Biochemist: The target is a chemoreceptor zinc-binding domain-containing protein from Rhodospirillales: MDVGRPLLAHAAWLAHLREALYGQGPLTAGMAIADTECELGQWLQRRETAYGHLRAFKELTQIHTRFHRRAAYCLQLVADGRRGEAIAEAEERGELRRLSRLLVSTFHTLQLEAVADPDQRRAFRSLADVGER

The starting nanobody, numbered sequentially like the target, is: QVKLQESGGGLVQPGESLTLSCAVSVRVLSFSPLGWYRQAPGKQREMVASIYGNGNTNYLDSVKGRFTVSRDNTKNTVKLQMNSLKPEDTAIYYCNAQRFTRDGYEQYWGQGTQVTVSS

Folding the sequences together gives this model.
């Protein structure tokens, strides 16, 4: 399981979100709510058949949706002239950052569950060696 | 349950005007954006006009200067004034209401009203 690309995609998406919260770049609440259109969301859809039975995969999917809903809320706050509240969500102790950290940690839990799963062990040699695209 | 009901559609000639209205069954103050989408046969539904809680508006480029969206938070209505109508504006027009909250996202659609601009 190649986790490097989906985690990098999340970090890039978060950077675009932060730009939009400060009035830069094109990301809107309507775009952010579409959690299946980002690269991580598409990765989750492609891996549903292989990993959808794993508890960490189900949790990751839920946390990813919550992150996008919260991001959309923050972008809507900006659109309504309430940017200070949106930025507070993105600060280190804000809920948006908490969800991002939880998403990353749940991804690492998924790596551990996928390695332990008998049906998936032959598909994984090393997360660094072989990735599924 | 939130209900959206469109009215004001019909058949018109090119260059004529129509006013679409959408009645919302609940207070609209907490909804942002409110707006209008359209779908022509064989095409994807597209945003036509939206209006935010602070009064800011967005328009599809091809309707800018011809269409005006407004909201009345007292009467719980959304209106679309459509001037200088063209055959390309022929579509089903849908009222849309969105609400973003800390815990979720709500989206509601009307049933649609047909606008036909004859060629």
């Amino acid at each position: 399981m190649d986790v490097g690309r989906p985690l990098l995609a999340h970090a890039a998406w978060l950077a675009h979100l932060r730009e939009a919260l400060y009035g830069q770049g094109p990301l809107t609440a309507g775009m952010a709510i579409a959690d299946t259109e980002c690269e991580l969301g598409q990765w989750l859809q492609r891996r549903e058949t292989a990993y959808g039975h794993l508890r960490a995969f189900k949790e990751l999917t839920q946390i990813h949706t919550r992150f996008h809903r919260r991001a959309a809320y923050c972008l809507q706050l900006v659109a309504d002239g309430r940017r200070g509240e949106a930025i507070a969500e993105a600060e280190e102790r804000g809920e948006l950052r908490r969800l991002s950290r939880l998403l990353v940690s749940t991804f690492h839990t998924l790596q551990l569950e996928a390695v332990a799963d008998p049906d998936q062990r032959r598909a994984f040699r090393s997360l660094a060696d072989v990735g599924e695209r | 349950q939130v209900k959206l009901q469109e009215s004001g559609g019909g058949l018109v000639q090119p260059g004529e005007s129509l006013t679409l209205s959408c009645a919302v069954s609940v207070r609209v103050l907490s909804f942002s954006p409110l707006g209008w989408y359209r779908q022509a046969p064989g095409k994807q539904r597209e945003m036509v006009a939206s209006i935010y809680g602070n009064g800011n508006t967005n328009y599809l480029d091809s309707v800018k200067g011809r269409f005006t969206v407004s909201r009345d938070n007292t009467k719980n209505t959304v209106k679309l004034q459509m001037n200088s109508l063209k055959p390309e504006d022929t579509a089903i027009y849908y009222c849309n209401a969105q609400r973003f909250t800390r815990d979720g996202y709500e989206q509601y659609w009307g049933q649609g009203t047909q606008v036909t601009v004859s060629s």

Structural biologist: Every structure and binding outcome here is a computational prediction, and none comes from an assay.

Biochemist: Does binding survive S32D/Y52Q intact?

Structural biologist: No, it is predicted to weaken. In the parent, S32 in CDR1 hydrogen-bonds to the target's Q76 and D80, while Y52 in CDR2 rests against Q76 and A79. The mutant has no reliable pose, but aspartate could plausibly repel the target's D80.

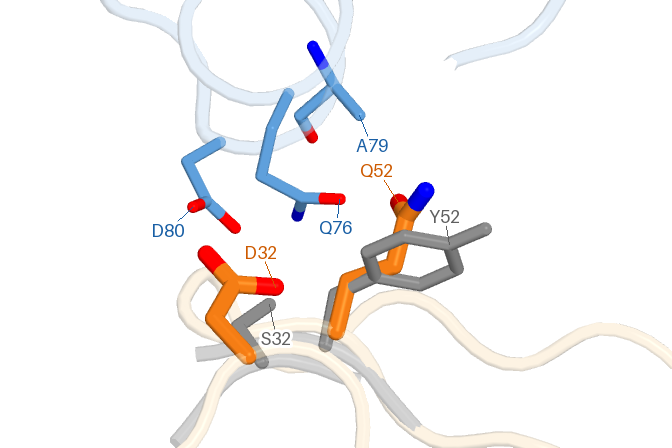
S32D/Y52Q overlaid on the parent's pose near target Q76, A79 and D80, with old side chains gray, new ones orange and target residues blue. Here and below, any dashes link polar atoms that lie close in one sampled model; a bond that most other predictions lack is treated as absent in the text.

Biochemist: Is P33F/F100I an upgrade?

Structural biologist: No, a predicted downgrade. The binder's P33 only grazes target Q76, but F100 in CDR3 lies against the target's A29, I33, A72, Y73 and Q76. Isoleucine may cover that largely nonpolar patch less well, though the mutant's placement is uncertain and losing the proline could also matter.

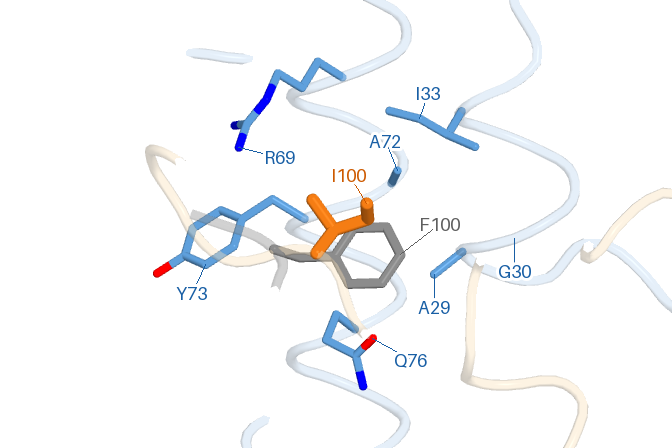
F100I among target A29, I33, A72, Y73 and Q76.

Biochemist: How does S32L/N54H compare with the parent in affinity?

Structural biologist: It is predicted to fall short. The parent's N54, in CDR2, hydrogen-bonds to the backbone of target A79 and touches D80. No dependable pose emerges, but leucine cannot reproduce the serine's side-chain hydrogen bonds, and histidine may fit differently from asparagine.

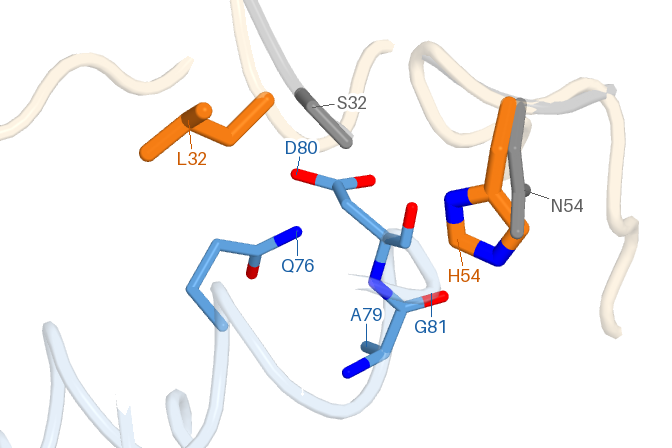
S32L/N54H overlaid on the parent's pose beside target Q76, A79 and D80.

Biochemist: Can I order R102M/Y105F without worrying about losing binding?

Structural biologist: No, predicted binding drops sharply. In the parent's CDR3, R102 leans on the target's R70 and Y73, with a backbone hydrogen bond to R70, and Y105 touches target I33. Methionine removes a like charge beside R70, which sounds helpful; with the mutant's pose unresolved, the contacts don't explain the loss.

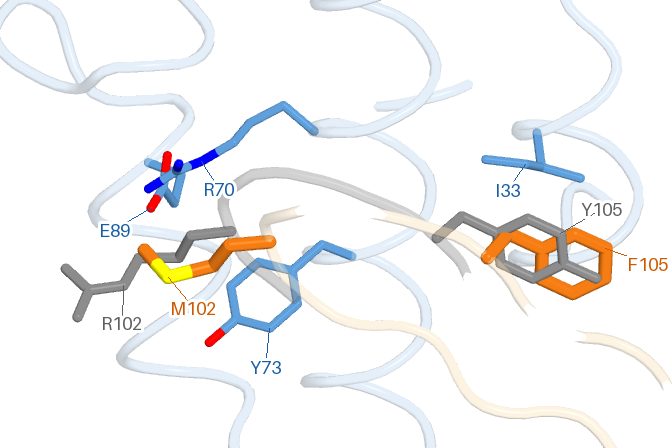
R102M/Y105F near target I33, R70 and Y73.

Biochemist: Is Y52A/Y105V going to bind worse?

Structural biologist: Yes, worse in the prediction, and without a trustworthy pose. Smaller side chains replace the rings lying against the target's Q76, A79 and I33. Lost surface contact is a possible cause, but this pair doesn't show that either ring is essential.

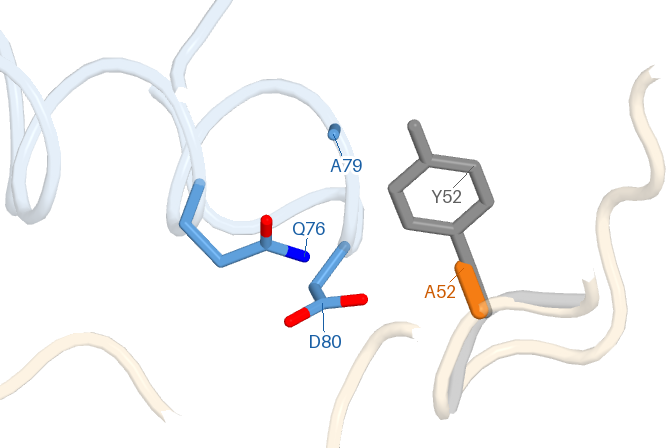
Y52A overlaid on the parent's pose near target Q76, A79 and D80.

Biochemist: Does S32M/F100W weaken binding?

Structural biologist: Yes, greatly, as modelled. Methionine gives up the hydroxyl that suits the target's Q76 and D80, and tryptophan may be too bulky for the patch around target A29 and A72. Both are inferences, since the mutant cannot be placed with confidence.

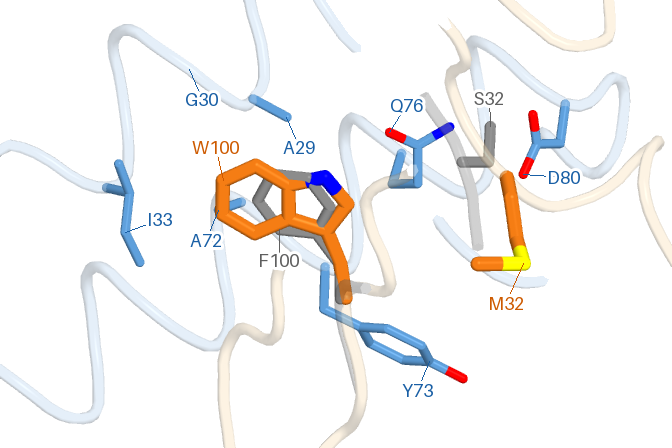
S32M/F100W near target A29, I33, A72, Q76 and D80.

Biochemist: Does binding hold up under Y52F/R102H?

Structural biologist: No, it is expected to weaken severely. Phenylalanine keeps the ring that meets target Q76 and A79, while histidine shortens the side chain lying along target R70 and Y73. That makes me suspect R102H, but the pose is uncertain and neither mutation appears alone.

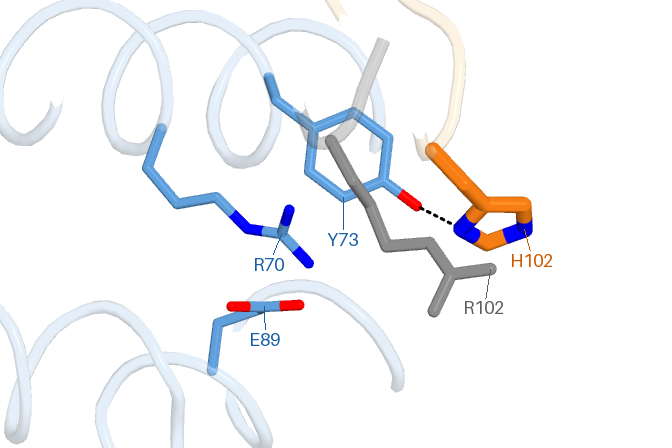
R102H beside target R70 and Y73.

Biochemist: Would Y52T/Y105N be an upgrade?

Structural biologist: No, a computed downgrade. Short polar side chains replace the tyrosines touching the target's Q76, A79 and I33, and may reach those residues less well. There is no convincing pose to check that against, so the starting design remains the parent.

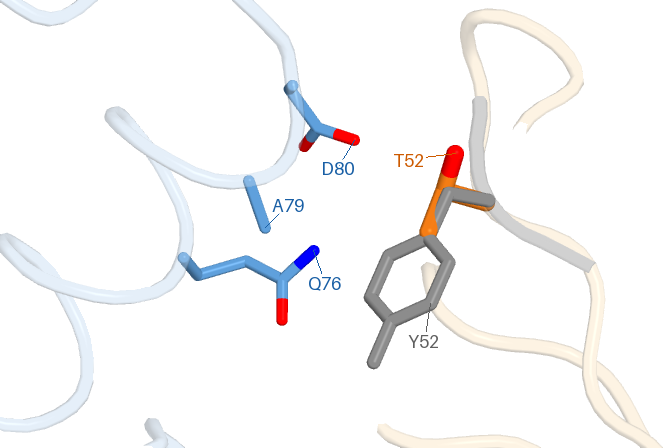
Y52T overlaid on the parent's pose by target Q76, A79 and D80.

Biochemist: Where does G53K/F100Y stand against the parent?

Structural biologist: It outperforms the parent in predicted affinity, and both mutations carry forward. In CDR2, G53 offers only a backbone hydrogen bond to target D80; K53 lays a side chain against that acid, although it also nears the target's positive R82. Y100 keeps target A29, A72 and Q76 but loses I33 and Y73. Lysine's charge complementing D80 may explain the gain, though the pair doesn't isolate it.

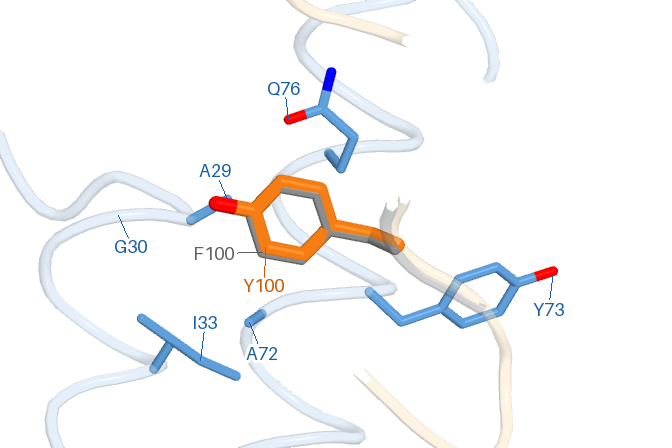
F100Y with target A29, I33, A72, Y73 and Q76.

Biochemist: Can I safely order S32D/R102S?

Structural biologist: No, binding likely drops steeply. This parent's S32 hydrogen-bonds to the target's Q76 and D80, also engaging Q76 through a backbone bond, and R102 still rests on target R70 and Y73. The mutant has no settled pose; aspartate may repel D80, and serine probably lacks arginine's reach.

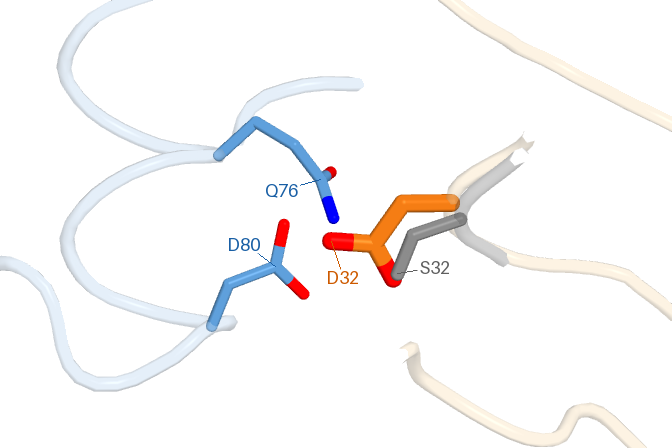
S32D overlaid on the parent's pose next to target Q76 and D80.

Biochemist: Will T101N/Y105W bind worse?

Structural biologist: Yes, far worse by prediction. T101 in CDR3 merely brushes target Y73, and Y105 sits against target I33. Tryptophan might crowd that spot, or asparagine might alter the loop, but the mutant's placement is too doubtful to tell.

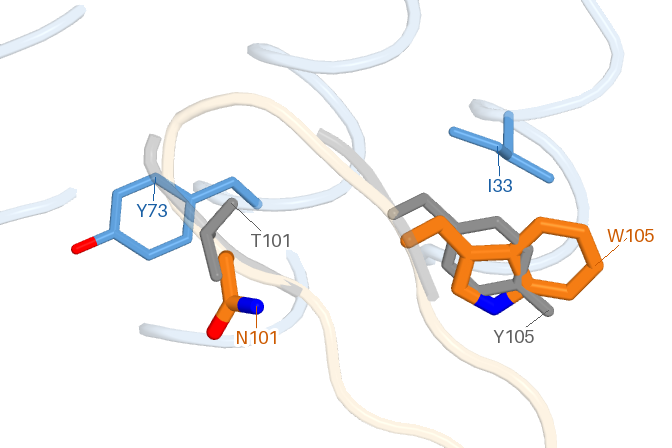
T101N/Y105W near target I33 and Y73.

Biochemist: Does R99S/Y105Q weaken binding?

Structural biologist: No, it strengthens predicted binding, and this mutant becomes the parent. Position 99 in CDR3 has no consistent target contact before or after. Q105 touches target I33 as the tyrosine does, so that contact needs no ring. The binder's K53 also no longer sits close to target R82, which may ease repulsion, but the contacts don't reveal which mutation helps.

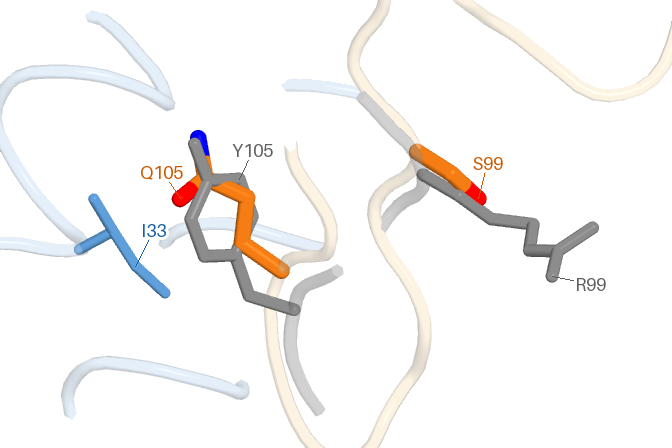
R99S/Y105Q, with target I33.

Biochemist: Does binding come through Y52S/T101L intact?

Structural biologist: No, the prediction is much weaker binding. Serine removes the ring against target Q76 and A79, and leucine enlarges a residue that only skims target R69 and Y73. No reliable pose results, and those slight contacts say little about leucine's role.

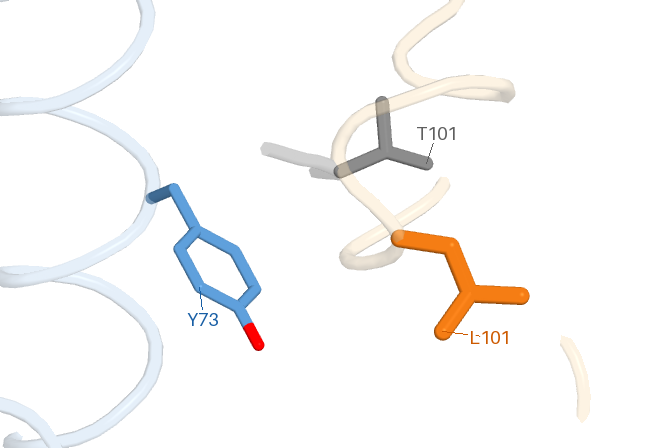
T101L overlaid on the parent's pose near target Y73.

Biochemist: Is S32N/Y52F an upgrade?

Structural biologist: No, a large predicted downgrade, with an uncertain pose. Asparagine can hydrogen-bond, but may be too long to copy serine's bonds to target Q76 and D80. Phenylalanine could still meet Q76 and A79, yet both mutants carrying Y52F fare very poorly, so it remains a suspect too.

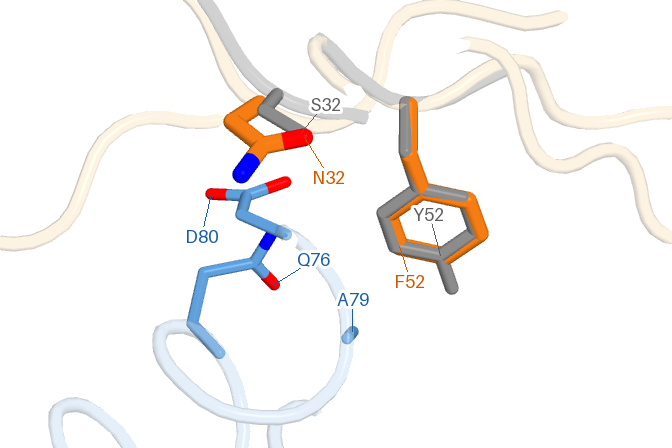
S32N/Y52F overlaid on the parent's pose near target Q76, A79 and D80.

Biochemist: How does Y52V/Y100F compare with the parent?

Structural biologist: It comes out ahead in computed affinity and becomes the parent. The restored F100 regains target I33 while keeping A29, A72 and Q76. V52 only grazes the target's Q76, A79 and D80, and the backbone-mediated bonds from binder S32 to Q76 and binder N54 to A79 disappear. Better nonpolar contact may outweigh those losses, though valine could contribute. The tyrosine at 52 is evidently dispensable here.

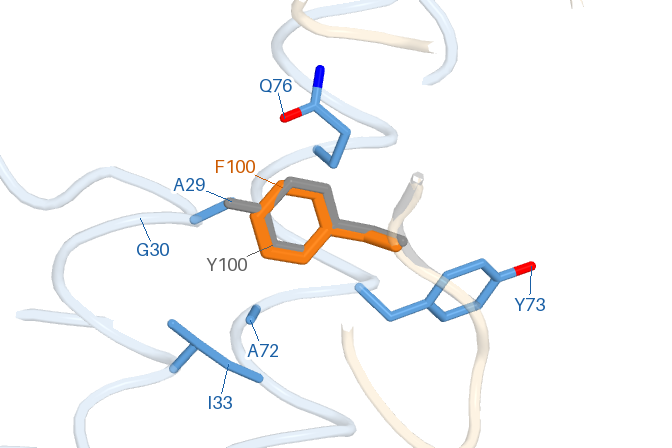
Y100F among target A29, I33, A72, Y73 and Q76.

Biochemist: Can I order S32D/F100Y without risking binding?

Structural biologist: No, binding is expected to drop, and the pose shifts. D32 leaves the target's Q76 and D80 to hydrogen-bond with T28 and the backbone of A29 and G30. Y100 adds target Y73 and a backbone bond to Q76. The binder's P33, V52 and K53 pick up target G30, M31 and T28, respectively, but K53 and N54 lose D80, and R102 loses R70. Repulsion from D80 may drive the shift, and the new contacts apparently don't compensate.

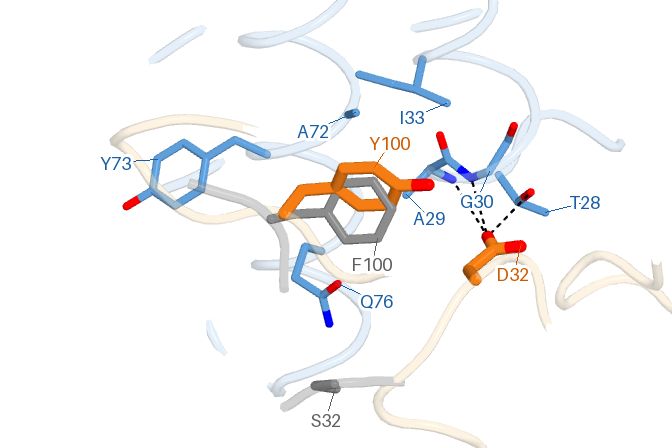
S32D/F100Y near target T28, A29, G30, I33 and Q76.

Biochemist: Which design is best overall?

Structural biologist: The one carrying Y52V/G53K/R99S/Y105Q, with position 100 back at phenylalanine. It is predicted to bind far better than the start, with moderate confidence in its interface.

Its sequence is: QVKLQESGGGLVQPGESLTLSCAVSVRVLSFSPLGWYRQAPGKQREMVASIVKNGNTNYLDSVKGRFTVSRDNTKNTVKLQMNSLKPEDTAIYYCNAQSFTRDGQEQYWGQGTQVTVSS

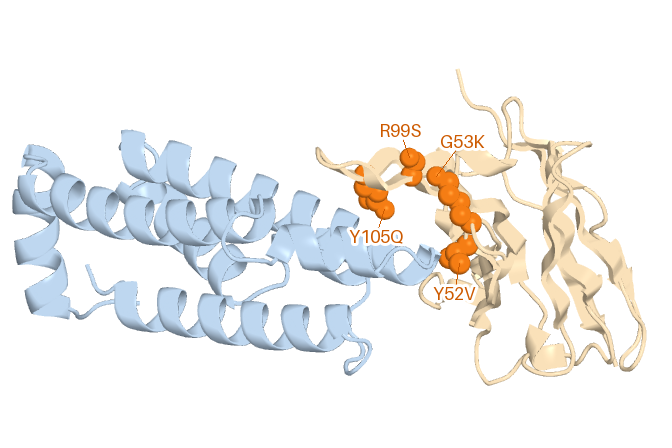
The final complex, with the target pale blue, the binder pale orange and side chains that differ from the start as orange spheres.

Biochemist: What does this target want from a binder?

Structural biologist: The predictions favor a mostly helical site, with small polar S32 hydrogen-bonding to the target's Q76 and D80, and positive K53 and polar N54 also meeting D80. Aromatic F100 covers the target's A29, I33, A72 and Q76; tyrosine is tolerated there. The binder's long R102 lies along target R70 and Y73 despite the like charge, its D103 makes a backbone hydrogen bond to target R69, and Q105 suffices against target I33. Valine at 52 and serine at 99 belong to the best design while making little or no contact.

The predictions discourage acidic or larger side chains at binder position 32, isoleucine or tryptophan at 100, and replacing T101 or R102. Every mutation comes paired with another, so these preferences are inferences about individual positions.